Reshaping a minibinder for a Ferruginibacter lipoprotein-sorting protein

The starting design is a helical minibinder of 79 residues, set against an outer membrane lipoprotein-sorting protein from Ferruginibacter. All structures and changes in binding described here are computed, and none has been checked by experiment.

Target sequence: MFKKLLFAAFAFSTITASAQTVDEIVAKNIEAMGGAAKIATLTSTKMTGSMSMQGQEIPMTFTTLHQKGSRMDIEIMGTSNYQIITPEKGYMFFPIQQMTEPKEMEAEQVAAEQGRLNVQGVFYNYKENGTTIEFIANEKVDGVQAYKLKVTRKSGKSSFSFIDAKTGFVLKTISKAKGMSGDEEDMETTLSDYKQNKDGYWFPYTITSARGPIVFETIETNIKVDENIFKN

Starting design: SRQLEIIKIAHAMVKKGFFPGPDFDANYEMVLKYLKEKGNLEKYKKYKKLEKEFKELKKEEQEKLLEEILKELEEEEKK

Co-folded model of the target and the binder:
């Protein structure tokens, strides 16, 4: 007596690898950037480089003391110009445009630039800093597989960061900035040429936006910074 | 000239949204200074008279107008 049984083909469903957790992606970035212990020791930076504009090389220097101030110096054909950002205020002095004295920046302008004060980056210690991070998608950036993350800072300002799935470096960010029409528009920034400076800290030595590439020649870390350079 | 090259760099910086400080109004004032210093008083008076209207234009219109002015001035310097 023979019962014909239909074989229920029990396909062993592979658990589809869910998108990596945010914490795993952040940990990959932190390791790519030298590890949490190394990042925690970063207290100041001086980034020296240039951009090309209208056939001229424009020297630029960004000097930052962690959470205390950031000063950008730009030399245009022998004329020195600067912008200063602190936790509360900002100043600009651009004699190239015939300014005769420093001008205090509007509060909204200052708020848009205050992320520069964090030399340790947005991912290091992000929970303690009040930052929320959400995985959005796997996406290619110029043919490179990346994790797209939405990053919302304590202030409520948000941006996207695209982390190289293989290396853990940030390849691209998208943030909101005022366009020429006065409306908010997406501002894309790509980051490349990652290498260590002489002190073993990792940085992108090329940062490219619609403004063009800024190429850094030297990045000094943990230098003594006179806080008076952040005073108008 | 060096002065015209500086204005072209300043225009490119504002056009690309390089930073939130300088704007097209300041670049227009640089053009006025350039014209006065070069002795081009006819264009200086013309553009000075229009300065108030320029400052009321939309940013996109300001950009386009300054590009036209700078192109004209560059061509004049080549002569």
């Amino acid at each position: 007596m023979f019962k014909k049984l239909l074989f229920a083909a029990f396909a062993f469903s592979t658990i589809t690898a869910s998108a990596q957790t945010v914490d795993e992606i952040v940990a990959k970035n932190i390791e790519a950037m030298g590890g949490a212990a190394k990042i925690a020791t970063l207290t100041s930076t001086k980034m020296t480089g240039s951009m090309s504009m209208q056939g001229q090389e424009i020297p630029m220097t960004f000097t930052t003391l962690h959470q205390k101030g950031s000063r950008m110096d730009i030399e245009i054909m022998g004329t020195s110009n600067y912008q200063i950002i602190t936790p509360e205020k900002g100043y600009m002095f651009f004699p190239i445009q015939q300014m005769t004295e420093p001008k205090e920046m509007e509060a909204e302008q200052v708020a848009a630039e205050q992320g520069r004060l964090n030399v340790q980056g947005v991912f290091y210690n992000y929970k303690e800093n009040g930052t929320t991070i959400e995985f959005i998608a796997n996406e290619k950036v110029d043919g490179v597989q990346a994790y797209k993350l939405k990053v919302t800072r304590k202030s409520g300002k948000s941006s996207f960061s695209f982390i190289d799935a293989k290396t853990g470096f940030v390849l691209k960010t998208i943030s909101k900035a005022k366009g020429m029409s006065g409306d908010e528009e997406d501002m894309e920034t790509t980051l490349s040429d990652y290498k260590q400076n002489k002190d073993g800290y990792w940085f992108p030595y090329t940062i490219t936006s619609a403004r063009g590439p800024i190429v850094f020649e030297t990045i000094e870390t943990n230098i003594k910074v006179d806080e008076n350079i952040f005073k108008n | 000239s060096r002065q015209l090259e500086i204005i072209k760099i300043a225009h490119a910086m504002v056009k690309k949204g390089f930073f939130p400080g300088p704007d097209f109004d300041a670049n227009y004032e640089m053009v006025l200074k350039y014209l006065k210093e070069k002795g081009n008083l006819e264009k200086y008076k013309k553009y000075k008279k229009l300065e108030k209207e320029f400052k009321e234009l939309k940013k996109e219109e300001q950009e386009k107008l300054l590009e036209e002015i700078l192109k004209e001035l560059e061509e004049e310097e080549k002569k």

The binder's first helix lies across target M53, Q54, I76 and M77. In the loop that follows, binder F18 rests among target M51, M60 and I74, and binder F19 meets target F94. The second helix runs past target Q97 and Q98. Each step mutates the best design so far and is compared with it. Below, residues belong to the binder unless labelled as the target's.

Step 1. K8T, A12Q and F24Y leave predicted binding about the same. T8 sits closer against target Q54 than the lysine did, Q12 keeps alanine's contacts with target M53 and Q54, and Y24 loses its hold on target M180. Small gains and losses may cancel, and the starting design stays.

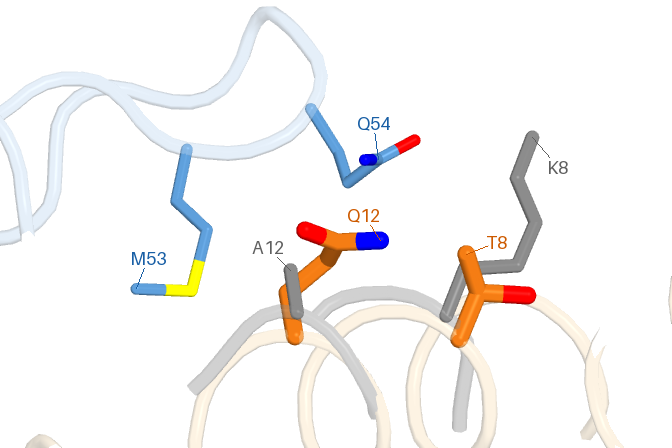
A12Q and K8T near target M53 and Q54, with old side chains gray, new ones orange and target residues blue. In every panel, a dashed line is a polar contact in that particular model; a bond that most other predictions lack is treated as absent in the text.

Step 2. With I6K, A12E and K16F, predicted binding is stronger. K6 lies against target M77 and I96 as isoleucine did, presumably using its hydrocarbon stem. E12 gives up target M53 but hydrogen-bonds to the amide of target Q54, and F16 replaces a positive charge beside target R211 with a ring. Either of the last two could explain the gain, and all three are kept.

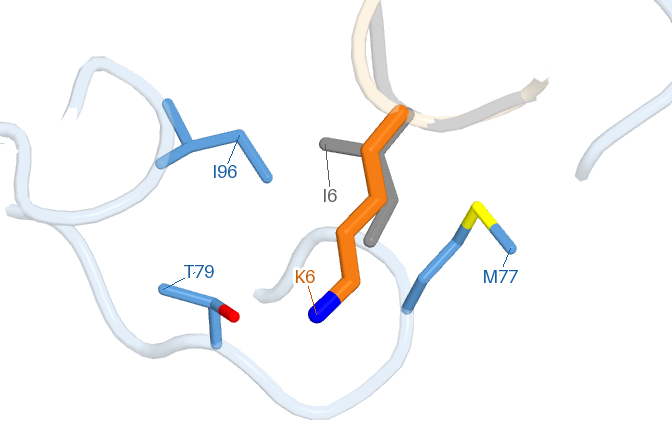
I6K with target M77, T79 and I96.

Step 3. K8P and E60K make predicted binding much weaker, and no reliable pose emerges. K8 had lain against target Q54, while E60 only grazed target S181. Proline lacks the backbone NH that a helix needs, so a disrupted first helix is a likely cause, though the charge reversal may contribute.

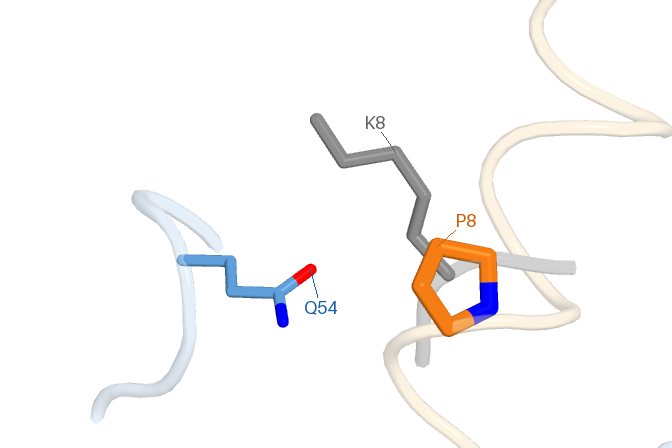
K8P beside target Q54.

Step 4. Predicted binding weakens with I9S, K15M and P20N. I9 was nestled among target M53, Q54, Q56, I76 and M77, a largely greasy patch that small, polar serine hardly reaches. M15 stays peripheral, and N20 adds a backbone hydrogen bond with target Q109. The lost packing at position 9 probably outweighs that bond.

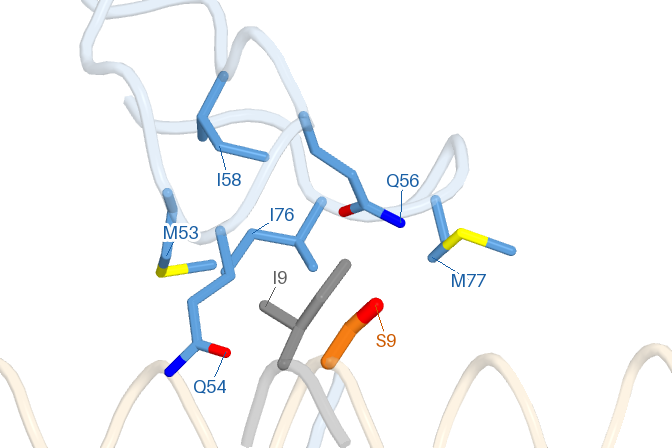
I9S with target M53, Q54, Q56, I58, I76 and M77.

Step 5. K6F, E12P and E63Y give much weaker predicted binding, with no trustworthy placement of the binder. The replaced residues had touched target M77 and I96 (K6), target Q54 (E12) and target M180 (E63). Proline is again a suspect, since it removes a hydrogen-bonding side chain and may kink the first helix.

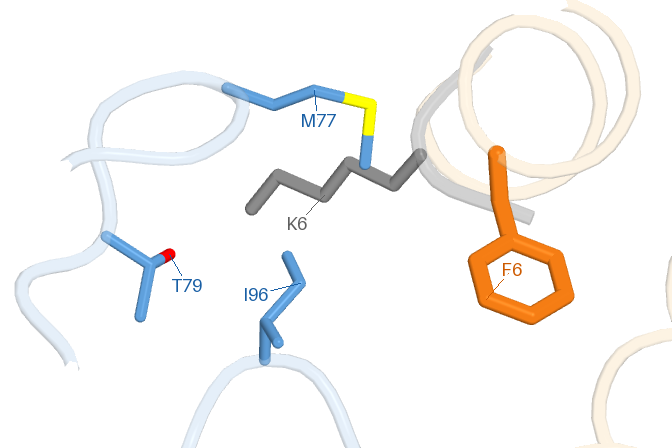
K6F with target M77, T79 and I96.

Step 6. P20K and A26G strengthen predicted binding. P20 had rested against target Q109, whereas K20 makes a backbone hydrogen bond with target Q83 and lies along target E113, whose charge complements lysine. G26 largely withdraws from target Q97. F18 now reaches target I214 but leaves target I74, suggesting that the loop has resettled. Both mutations carry forward.

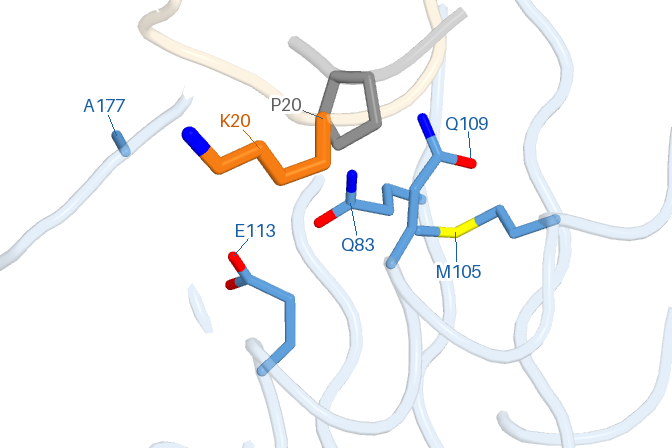
P20K with target Q83, M105, Q109, E113 and A177.

Step 7. After R2Y, K8N and E29Q, predicted binding is much weaker and the pose is uncertain. R2 had hydrogen-bonded to the backbone of target M77, K8 had leaned on target Q54, and E29 only brushed target Q97 and Q98. Losing arginine's long reach may matter, as may asparagine's poor fit to helices, but the causes cannot be separated.

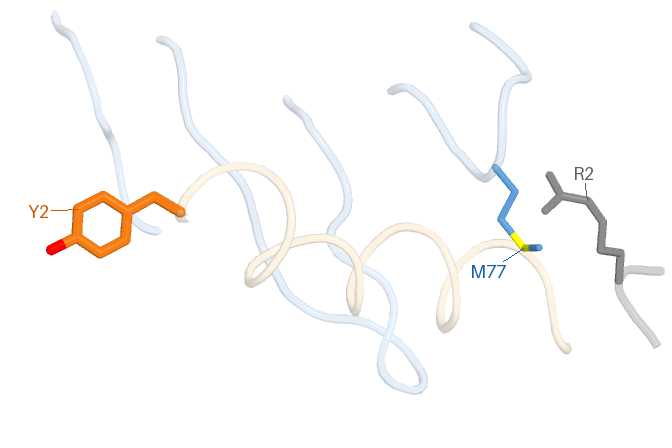
R2Y near target M77, with the variant laid onto the earlier design's pose.

Step 8. D23G and L41E yield stronger predicted binding. G23 keeps the backbone hydrogen bond that aspartate made with target Q97, and position 41, in the third helix, stays clear of the target. Elsewhere, M13 gains target M53, I58 and I74 while leaving target F94. Glycine may let the loop settle differently, but the local contacts do not explain the gain. Both are retained.

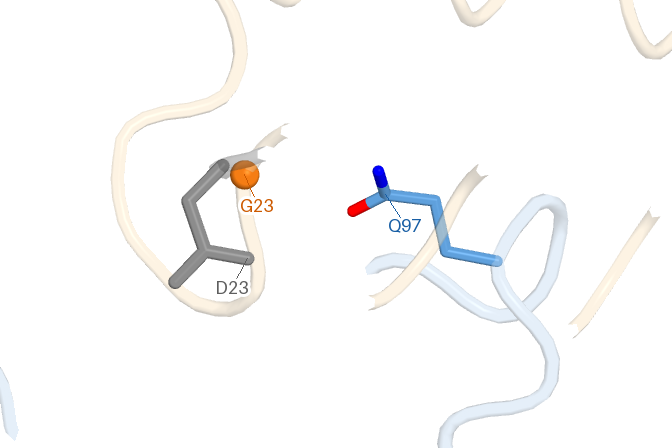
D23G beside target Q97.

Step 9. Predicted binding holds about level with E5L and N27D. Glutamate at position 5 touched only target M77, while leucine also covers target Q54 and Q56. D27 preserves the hydrogen bond to target Q97. E12 gains a salt bridge to target R211, but M13 and F18 lose some packing, perhaps offsetting the gains. The best design so far is unchanged.

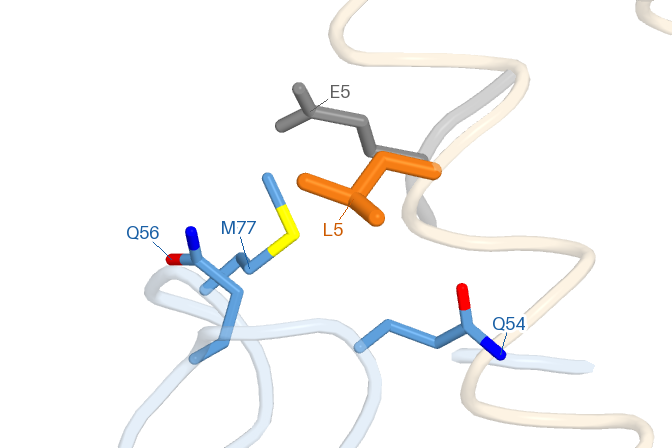
E5L with target Q54, Q56 and M77.

Step 10. R2E, E5Q and F18H lead to weaker predicted binding. E2 still touches target M77, and Q5 adds hydrogen bonds to target Q56 and the backbone of target Q54. However, F18 had contacted target M51, M53, M60, I74, R211 and I214, and histidine keeps only target M51. A smaller, more polar ring seems ill suited to this hydrophobic pocket.

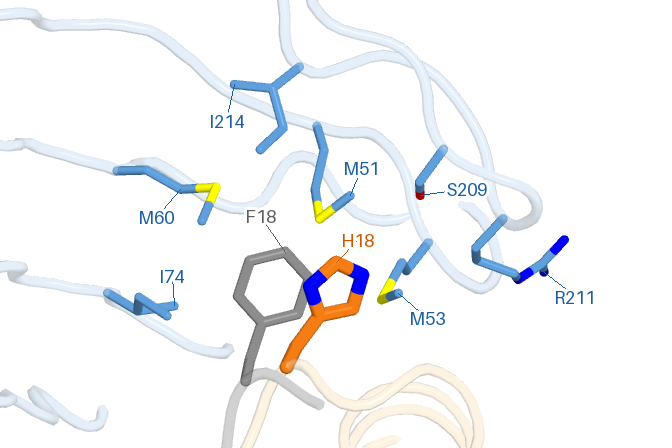
F18H with target M51, M53, M60, I74, S209, R211 and I214.

Step 11. Combining Q3M, E5L and N27D makes predicted binding stronger. L5 and D27 make the same contacts as in step 9, so the difference points to Q3M, at least in their company. Yet M3 only skims target Q98, where glutamine had no lasting contact. Its effect may be indirect, since M13 and F18 avoid the losses of step 9. All three join the best design so far.

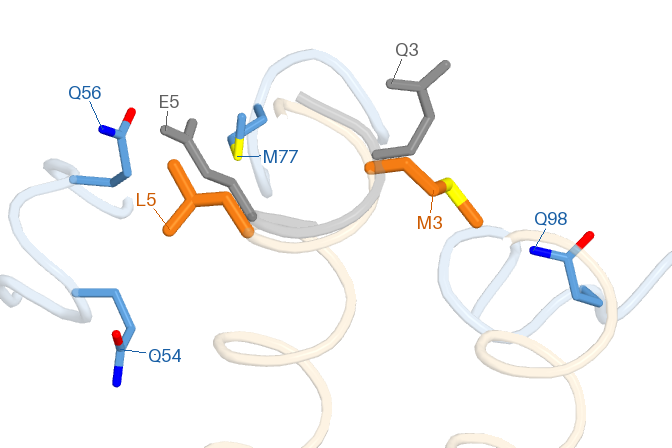
E5L and Q3M with target Q54, Q56, M77 and Q98.

Step 12. A10S and H11Y bring no clear change in predicted binding. Serine hydrogen-bonds to target Q97, which alanine only grazed, and neither residue at position 11 engages the target. The new bond may merely replace one to water, and neither mutation is adopted.

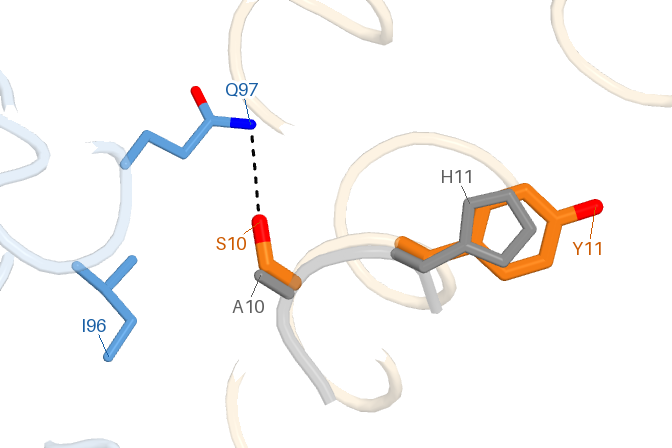
A10S and H11Y near target I96 and Q97.

Step 13. Predicted binding is much weaker with R2M and E12A. M2 still touches target M77 but cannot make arginine's hydrogen bond to its backbone. A12 keeps target M53 while losing both the packing and the hydrogen bond with target Q54, and L5 slips off that residue too. Together, these polar links appear to anchor the first helix.

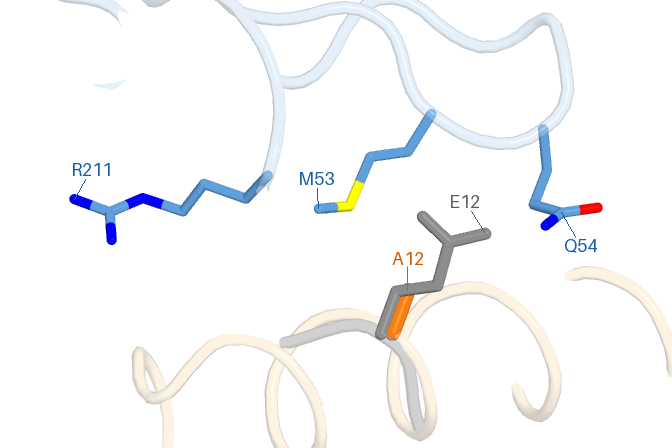
E12A with target M53, Q54 and R211.

Step 14. V14H and F18L weaken predicted binding sharply. H14 gains a hydrogen bond to target Q97, which valine scarcely reached. L18, however, leaves the pocket of target M51, M53, M60, I74 and I214 and touches only target R211. Leucine is hydrophobic, so the pocket probably needs phenylalanine's size and flat shape as well.

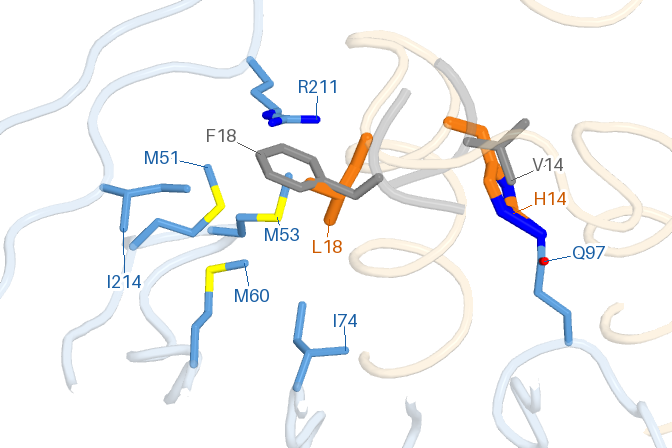
F18L and V14H with target M51, M53, M60, I74, Q97, R211 and I214.

Step 15. A10S, F18I and E37A result in weaker predicted binding. S10 bonds to target Q97 as in step 12, where it brought no evident change, and position 37 remains away from the target. That leaves F18I as the likeliest cause, since isoleucine meets target M51 and R211 but misses the rest of the pocket.

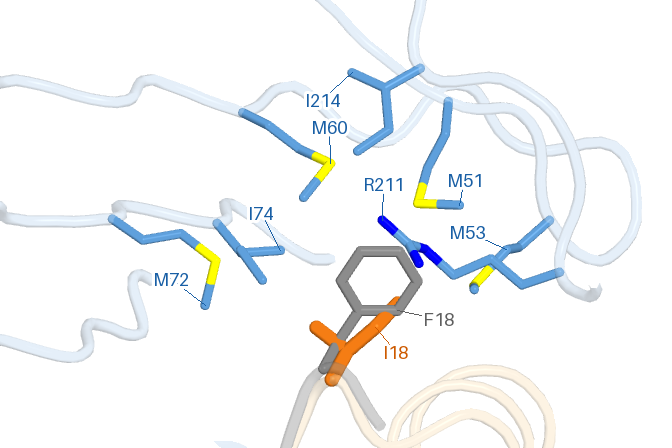
F18I with target M51, M53, M60, M72, I74, R211 and I214.

Step 16. With L5K and I9F, predicted binding becomes much weaker. K5 keeps target M77 but loses target Q54 and Q56. F9 retains isoleucine's partners except target Q54, to which K8 and E12 also lose their hydrogen bonds. The bulky ring, the loss of leucine or both may displace the helix from this spot.

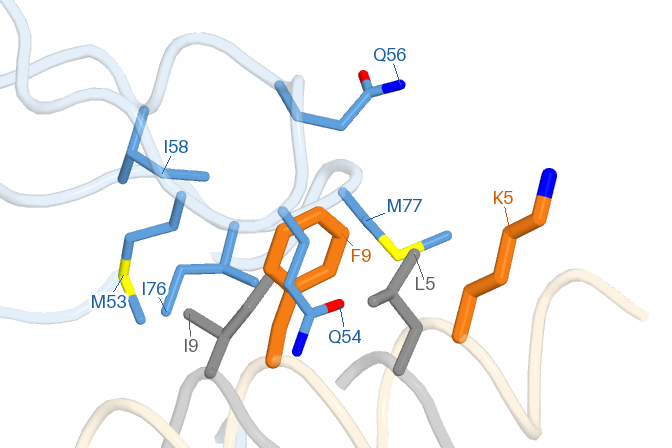
I9F and L5K with target M53, Q54, Q56, I58, I76 and M77.

The best design overall comes from step 11 and carries Q3M, E5L, I6K, A12E, K16F, P20K, D23G, A26G, N27D and L41E. Its interface is modelled with confidence, and its predicted binding is much stronger than that of the starting design.

Final design: SRMLLKIKIAHEMVKFGFFKGPGFDGDYEMVLKYLKEKGNEEKYKKYKKLEKEFKELKKEEQEKLLEEILKELEEEEKK

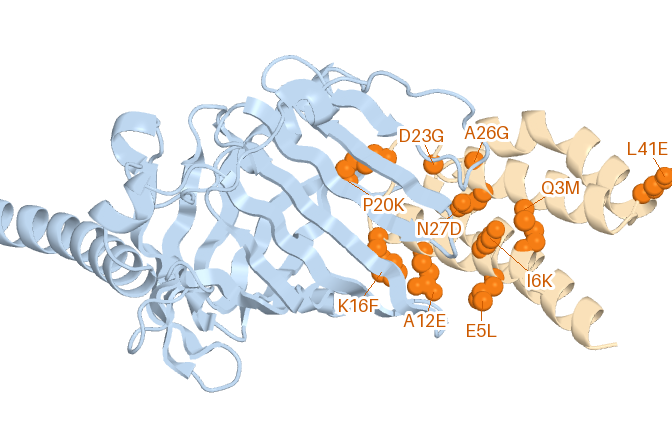
The final complex, with the target pale blue, the binder pale orange and side chains that differ from the start as orange spheres.

For this target, the predictions favor a hydrophobic centre with polar anchors around it. Phenylalanine at position 18 fills the pocket of target M51, M53, M60, I74 and I214. Isoleucine at 9 and methionine at 13 cover target M53, I58 and I76, while F19 lies against target F94 and I96. Around them, the favored design has R2 bonding to the backbone of target M77, K8 and E12 bonding to target Q54, leucine at 5 beside target Q56, and phenylalanine at 16 against target R211. The backbone of G23 and a polar side chain at 27 hold target Q97.

The predictions argue against proline within the first helix, smaller or more polar residues at 18, serine or phenylalanine at 9, and removing the anchors at 2 and 12 together, although each was tried only alongside other mutations. Extra hydrogen bonds at the rim do not appear to repay lost packing in the centre.